# Exploring a minibinder's interface with cytochrome b562

A phenylalanine lies amid the helical surface that this binder covers on soluble cytochrome b562 from Enterobacterales. Methionines and leucines extend the nonpolar patch around it, with charged residues and a histidine along the edges.

Target sequence: MKDKNIDSFKKDLSSFKQSAQEAQRTSVTGNDKATFDSGMKQLLDEVNVVEATAEQKGLAPAQQEAKKLRDIMAQFHTKLGV

Starting binder, 64 residues: SDIIIIIAELFFVFKELDPSKDSEEYIRKVLKKMIEKNAGDEKKKKKLEKQLKEFEEWVEKRKN

Predicted structure:
Amino acid sequence: MKDKNIDSFKKDLSSFKQSAQEAQRTSVTGNDKATFDSGMKQLLDEVNVVEATAEQKGLAPAQQEAKKLRDIMAQFHTKLGV
Amino acid sequence: SDIIIIIAELFFVFKELDPSKDSEEYIRKVLKKMIEKNAGDEKKKKKLEKQLKEFEEWVEKRKN
């Protein structure tokens, strides 16, 4: 009913971070390993930026920064051919 | 082969961080493409179809 608040956003961001960390630990072999590892590192680096934005600037700036997470996922999703 | 399921899960979890219409349309497109690309692997196709169904149910709930 109401828009998302900062506490709910931080909880969702933490869940996303945990999912990305689990993905990073997944064994990937062959030609896709370098692309997958680079993509996961880039994604987790940006999660840290979103966390800092939420702490320092609040909800709206953090939501704007979170759009970069989708852009990063789109980039490595395309490179992996999936 | 697990890369596809991992990526699908990341998009599914991401939906809460950016529920905009542009993001919704992109996630739907990705899930549908993954289903088509894996039509020959029945177990993987079934998992992806379930995830798309859950995504669409989530979308419908938001409209109310």
């Amino acid at each position: 009913m109401k828009d998302k608040n900062i506490d709910s956003f931080k909880k969702d961001l933490s869940s996303f971070k945990q999912s990305a960390q689990e993905a990073q630990r997944t064994s990937v072999t062959g030609n896709d390993k370098a692309t997958f590892d680079s993509g996961m590192k880039q994604l987790l680096d940006e999660v840290n930026v979103v966390e800092a934005t939420a702490e320092q600037k609040g909800l709206a700036p953090a939501q704007q920064e979170a759009k970069k997470l989708r852009d990063i996922m789109a980039q490595f999703h395309t490179k992996l051919g999936v | 082969s697990d890369i596809i399921i991992i990526i699908a899960e990341l998009f599914f979890v991401f939906k809460e961080l950016d529920p905009s219409k542009d993001s919704e349309e992109y996630i739907r497109k990705v899930l549908k493409k993954m289903i088509e690309k894996n039509a020959g692997d029945e177990k993987k196709k079934k998992k992806l179809e379930k995830q798309l169904k859950e995504f669409e149910e989530w979308v419908e709930k938001r409209k109310n």

The binder's first helix supplies most of the interface, helped by a loop and the second helix. Each step mutates the parent, meaning the best design so far, and is compared with it. All structures and outcomes here are computed predictions, untested by experiment.

## Step 1: E16H, L17W, V30H, K37T

On the first helix, binder E16 sits against the like-charged target D12, and L17 nestles among target F9, D12, L13 and F16. On the second, V30 touches target H77 and K37 grazes target G81 and V82. Should we expect better or worse binding?

Prediction: Far worse. The variant cannot be placed reliably on the target. Tryptophan may crowd the leucine's niche, but no single mutation can be blamed.

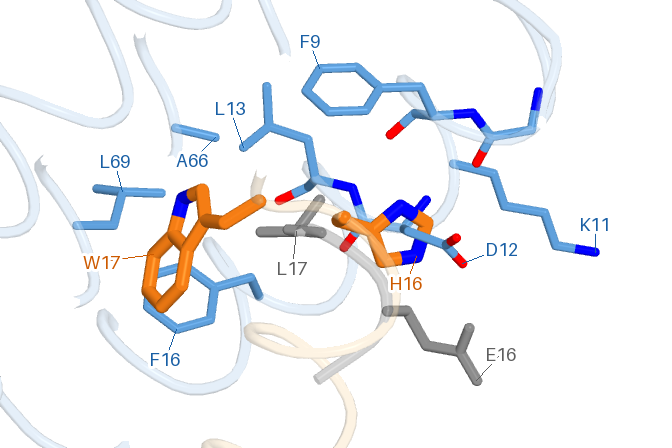
L17W and E16H laid onto the parent's pose, with old side chains gray, new ones orange, and target residues including F9, D12 and F16 blue. The close-ups each come from a single predicted structure, whose polar contacts are dashed; some don't hold up in repeat predictions, and the text doesn't count them.

## Step 2: I7V, D22W, Y26N, M34I

Binder I7, on the first helix, rests on target F76 and H77. On the second, Y26 lies against target R70 and A74, while D22 and M34 make only glancing contact. Are these mutations bad news for predicted binding?

Prediction: Yes, very bad news. No dependable complex emerges. Shrinking both I7 and Y26 plausibly removes useful packing.

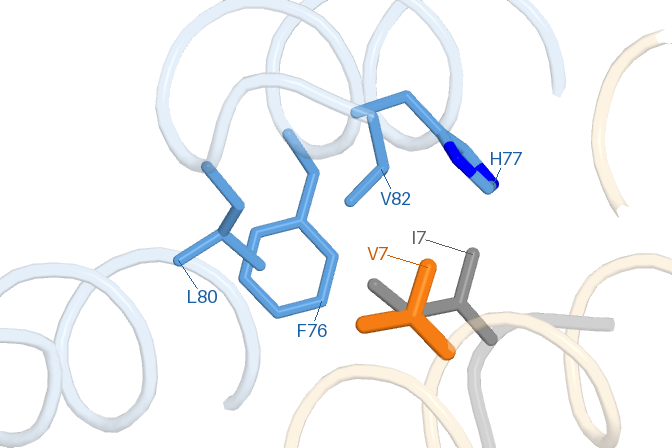
I7V beside target F76, H77, L80 and V82.

## Step 3: L10M, E16Y, L17Y, Y26F

Binder L10, midway along the first helix, meets target S19, A20 and M40. Binder E16 and L17 both touch target D12, and Y26 leans on target R70. Is affinity expected to increase?

Prediction: No, a large decrease is expected. The binding arrangement becomes uncertain, so contacts cannot tell us which mutation matters.

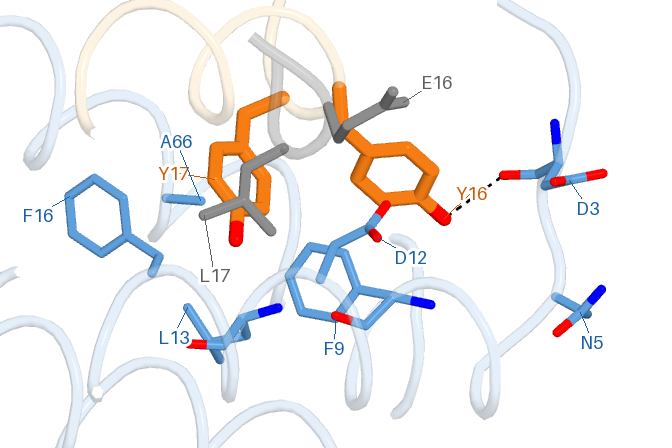
L17Y and E16Y near target F9, D12, L13 and F16.

## Step 4: F14L

The ring of binder F14, on the first helix, sits among target F16, A66, L69, R70 and M73. Leucine is also nonpolar, but smaller. Keep or toss?

Prediction: Toss; modelled binding worsens. Leucine retains these neighbors except A66, and binder I7 loses target H77. Despite new contacts elsewhere, the result suggests that a ring fills this pocket better.

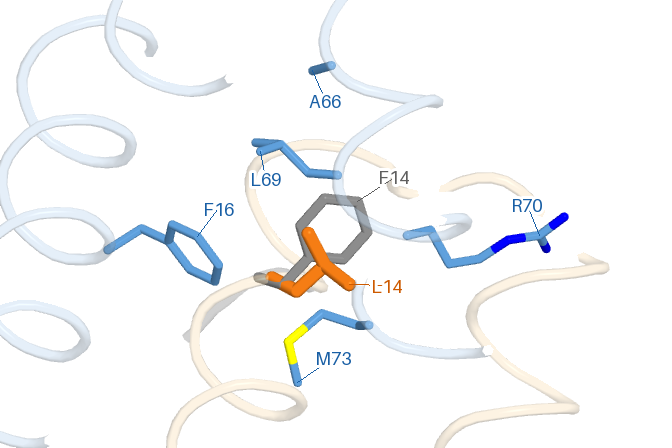
F14L among target F16, A66, L69, R70 and M73.

## Step 5: L10W

Here a bulky tryptophan replaces the binder leucine facing target S19, A20 and M40. Is this variant expected to bind worse?

Prediction: Yes, much worse. Tryptophan leaves S19 and A20 and reaches target A23, F36, M40, L43, M73 and F76. Touching more residues need not mean fitting better, and the double ring is probably too large to sit comfortably.

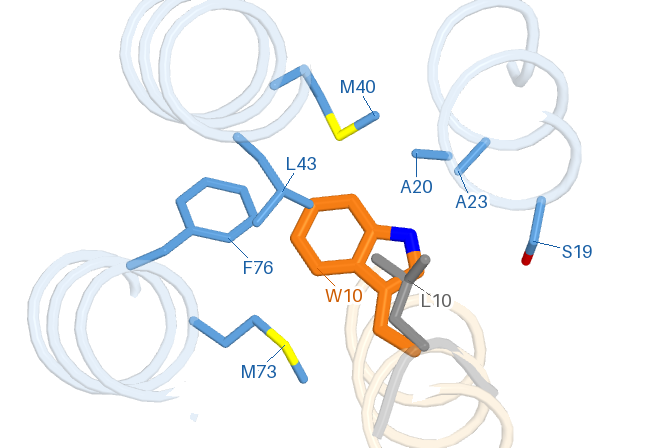
L10W facing target A23, M40, L43, M73 and F76.

## Step 6: V13G

Binder V13, on the first helix, covers target S15 and F16. Glycine removes the side chain. If you ordered this variant, would you expect better or worse binding?

Prediction: Worse; computed binding drops sharply, and the binder finds no convincing placement. Glycine likely both uncovers F16 and loosens the helix through its flexible backbone.

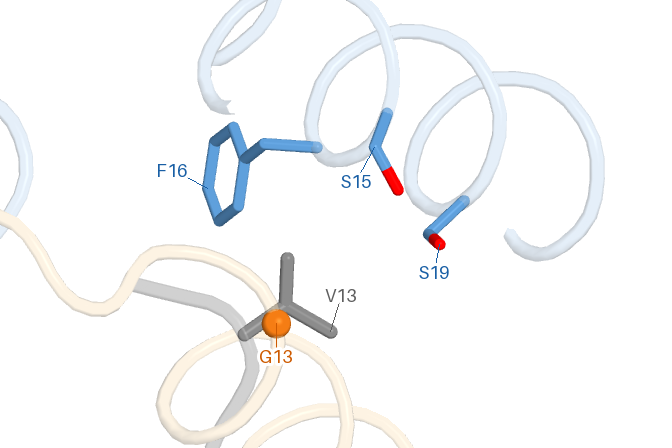
V13G opposite target S15, F16 and S19.

## Step 7: F14W

This mutation enlarges the binder ring lodged between target F16 and the helix bearing A66, L69, R70 and M73. Is that bad news for modelled binding?

Prediction: Yes, severely so. Tryptophan keeps most of the packing and donates a hydrogen bond to the backbone of target A66. These contacts do not explain the loss, though excess bulk might.

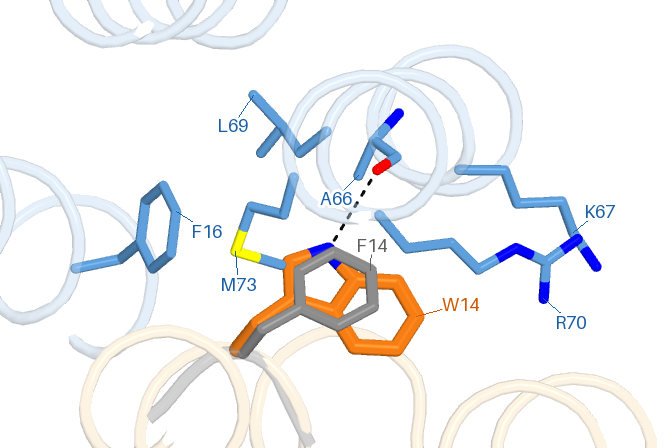
F14W with target F16, A66, R70 and M73.

## Step 8: V30N

Binder V30, on the second helix, offers a nonpolar surface to target H77. Asparagine brings a polar amide. Should affinity rise?

Prediction: Yes, an increase is expected, and this variant becomes the parent. N30 still lies against H77 and now hydrogen-bonds to it, which probably suits histidine's polar ring. Binder I3, I4 and F11 also gain contact with target L80, H77 and R70, respectively.

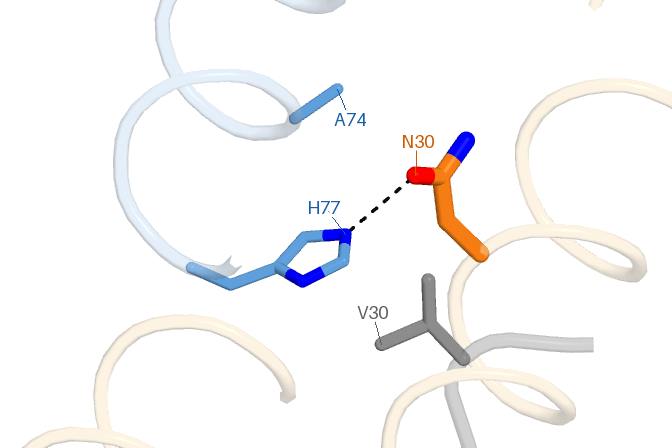
V30N next to target A74 and H77.

## Step 9: V13K

In the new parent, binder V13 rests on target F16. Lysine puts a long, positively charged side chain there. For binding, keep or toss?

Prediction: Toss; modelled binding worsens greatly. With no trustworthy structure of the complex, the cause remains unclear.

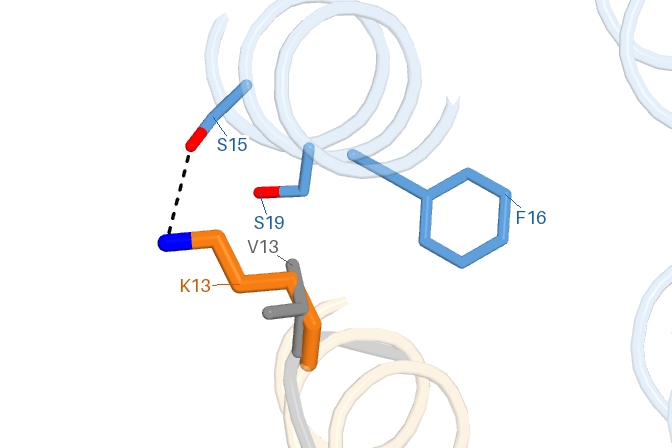
V13K near target S15, F16 and S19.

## Step 10: I4L, I6Y, I7V, L10R

Along the binder's first helix, I4 touches target H77, I6 meets target A23 and T26, and I7 meets target F76 and H77. Binder L10 faces target F16, S19, A20 and M40. Will predicted binding be worse?

Prediction: Yes, far worse, with no reliable bound arrangement. Burying arginine's charge in a largely nonpolar pocket is a likely cost, although the other mutations may contribute.

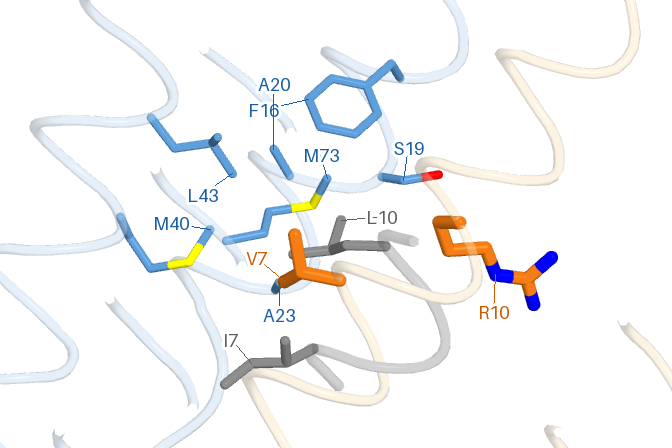
L10R and I7V laid onto the parent's pose, near target F16, M40 and M73.

## Step 11: L10V, F11V, E16K, D22Y

Binder L10 fills that central pocket, and F11 spans target R70, M73, A74 and H77. Binder E16 adjoins target D12 and K4, while D22 forms salt bridges with target K67 and R70. Is the forecast better or worse than for the parent?

Prediction: Much worse, and the binder's position is unresolved. Lost packing and salt bridges could outweigh any relief of repulsion near D12.

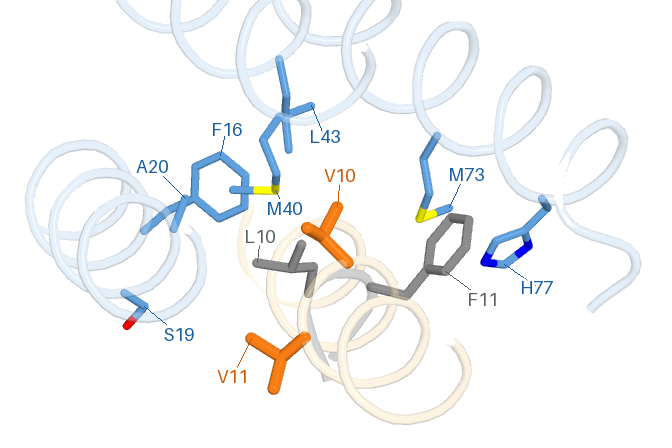
L10V and F11V with target F16, M40, M73 and H77.

## Step 12: L10I, V13K, D22E, N30V

Binder L10 and V13 share target F16, D22 pairs with target K67 and R70, and N30 hydrogen-bonds to target H77. Does this set spell trouble for predicted binding?

Prediction: Yes, it weakens. Binder I10 touches target F16, M40 and M73, and K13 hydrogen-bonds to target S15 and S19. Binder E22 bridges only to R70, and V30 cannot hydrogen-bond to H77. Those lost polar links may account for part of the decline.

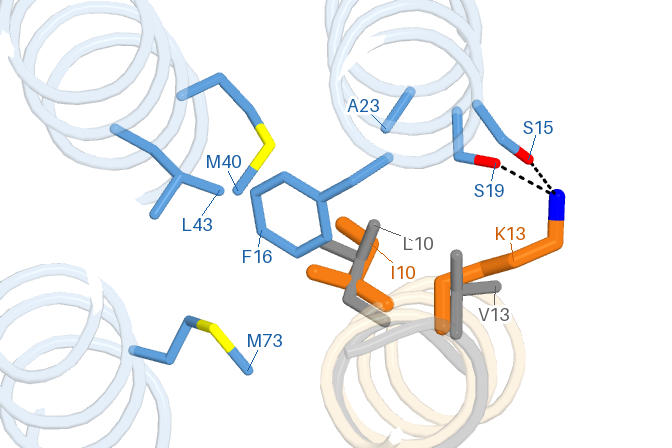
L10I and V13K beside target S15, F16, S19 and M40.

## Step 13: E9R

Binder E9, on the first helix, has no consistent partner on the target. Is reversing its charge expected to increase affinity?

Prediction: No, a decrease is expected. Arginine forms a salt bridge with target E22, but binder I4 loses target H77, and F11 loses target R70 and H77. A peripheral charge pair apparently fails to repay the lost packing.

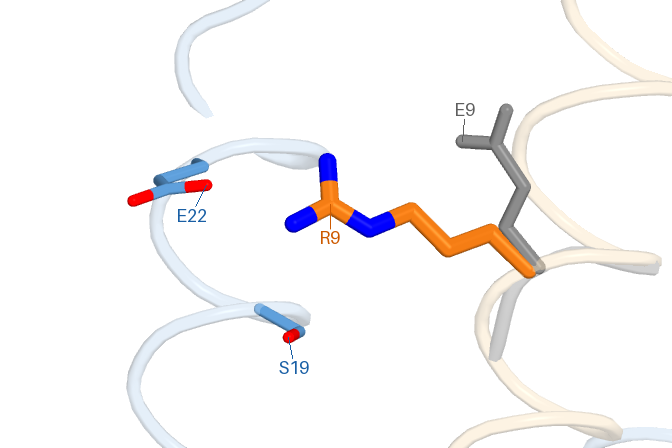
E9R near target S19 and E22.

## Step 14: L10V

This time the only change is to shorten the binder leucine that reaches target F16, S19, A20 and M40. Keep it or toss it?

Prediction: Toss; computed binding falls steeply. Valine touches only target F16 and M73, and binder I4 and F11 lose contacts too. It seems too short for this pocket, and it favors helices less than leucine does.

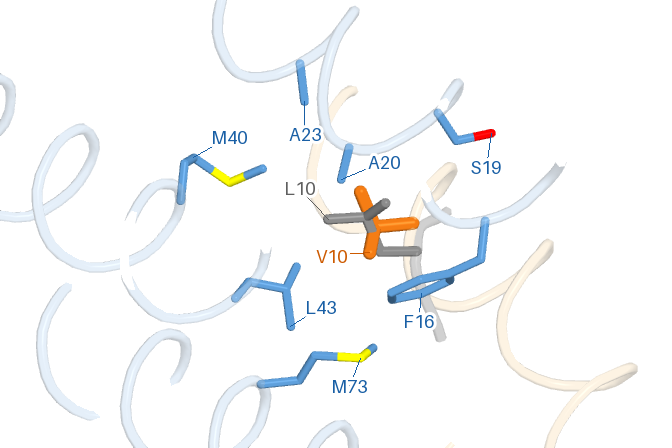
L10V among target F16, S19, A20, M40 and M73.

## Step 15: I6A, I7F, F11L, N30V

Binder I6 lies on target A23 and T26. Binder I7, F11 and N30 surround target H77, with F11 also reaching target R70, M73 and A74. Would you expect this variant to bind worse?

Prediction: Yes, worse. Binder F7 reaches target H77, L80 and V82, but A6 only brushes target A23, L11 retains just target M73, and V30 gives up the hydrogen bond. Together, the losses probably exceed the gains.

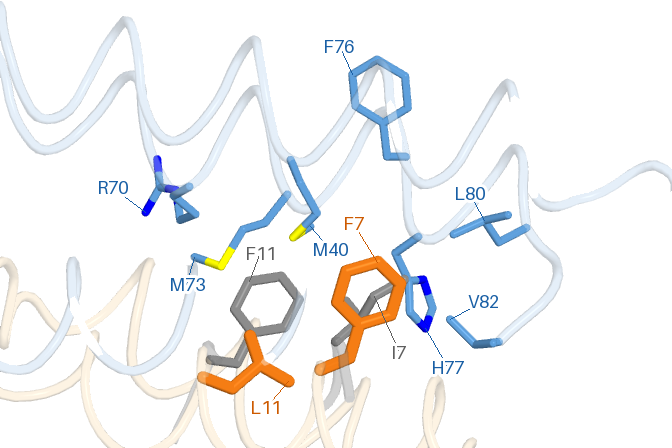
I7F and F11L by target M73, H77, L80 and V82.

## Step 16: F11P, F14V, S23N, Y26S

Binder F11 and F14 both press on target R70 and M73. On the second helix, S23 skims R70, while Y26 touches target R70 and A74 and hydrogen-bonds to target D71. Is binding expected to be better or worse?

Prediction: Worse by a wide margin, with no credible complex. Removing these aromatic rings likely hollows out the interface, and proline may disrupt the first helix.

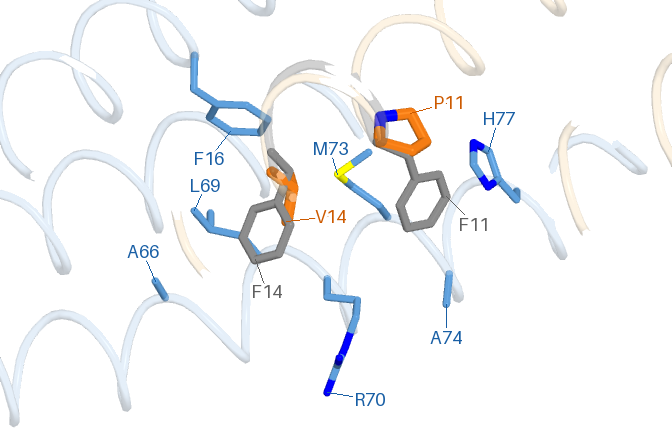
F14V and F11P facing target F16, R70, M73 and H77.

## Step 17: I7S, V13K, F14Y, N30W

Binder I7 contacts target F76 and H77, V13 covers target F16, F14 fills the pocket beside target L69, and N30 hydrogen-bonds to H77. Is changing them all bad news for predicted binding?

Prediction: No, it is good news, and this variant becomes the parent. Binder S7 now hydrogen-bonds to target H77, while W30 lies against that histidine. Binder K13 hydrogen-bonds to target S15 and still covers F16, and Y14 contacts target F16, L69, R70 and M73.

Serine may take over asparagine's polar role, but no mutation can be credited separately. V13K alone is strongly unfavorable in step 9, so its effect appears to depend on its company.

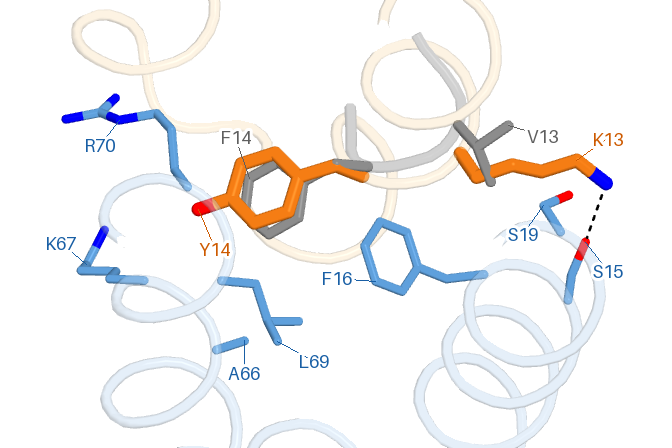
F14Y and V13K with target S15, F16, L69 and R70.

## Step 18: S7L

Binder S7 touches target H77 and hydrogen-bonds to it. Leucine trades the hydroxyl for nonpolar bulk. Is higher affinity expected?

Prediction: No, lower affinity is expected, so serine stays. Leucine contacts target F76 and H77 without the hydrogen bond, and binder I6 loses target A23. In this parent, a small polar partner seems to suit H77 better.

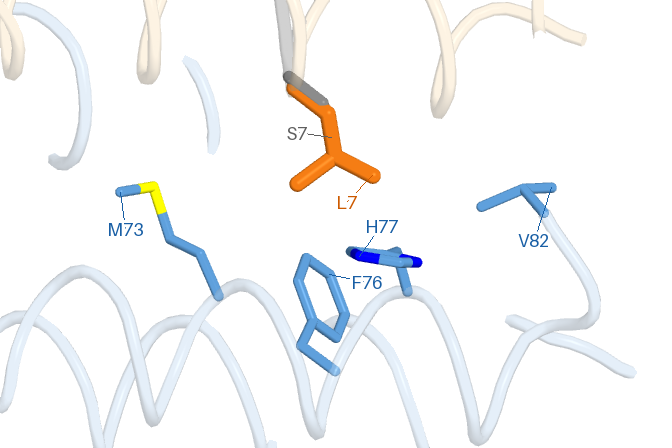
S7L beside target M73, F76, H77 and V82.

## What the target wants from a binder

The best design overall comes from step 17. It carries I7S, V13K, F14Y and V30W relative to the start, is predicted to bind better, and has a confidently modelled interface.

Final sequence: SDIIIISAELFFKYKELDPSKDSEEYIRKWLKKMIEKNAGDEKKKKKLEKQLKEFEEWVEKRKN

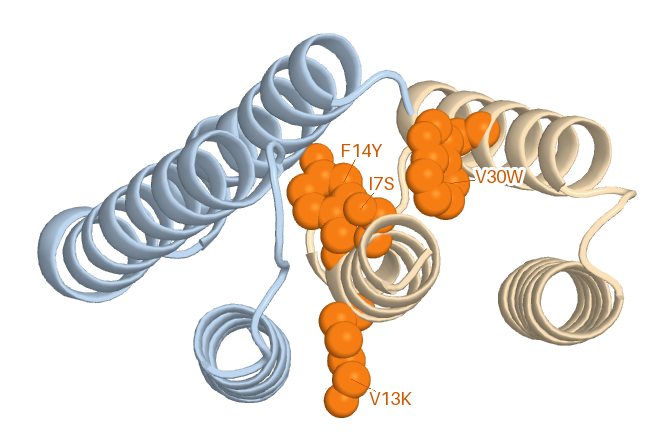
The whole final complex, with the target pale blue, the binder pale orange, and side chains that differ from the start as orange spheres.

The predictions favor a closely fitted core on the binder's first helix. Position 10 does best with leucine, facing target F16, M40 and M73. Position 14 favors a single aromatic ring, phenylalanine or, in the final combination, tyrosine. Binder I3, I6, F11 and L17 extend the nonpolar face, with Y26 alongside, although none is varied alone.

Around that core, the predictions favor a hydrogen-bond partner for target H77, either asparagine at binder position 30 or serine at 7 accompanied by W30. Position 13 should cover target F16, using valine or, only in the final combination, lysine. Binder D18 and D22 supply negative charges for target K67 and R70.

The changes predicted to hurt are tryptophan at 10 or 14, valine at 10, leucine at 14, glycine at 13, and a new salt bridge at the edge that comes at the expense of existing packing.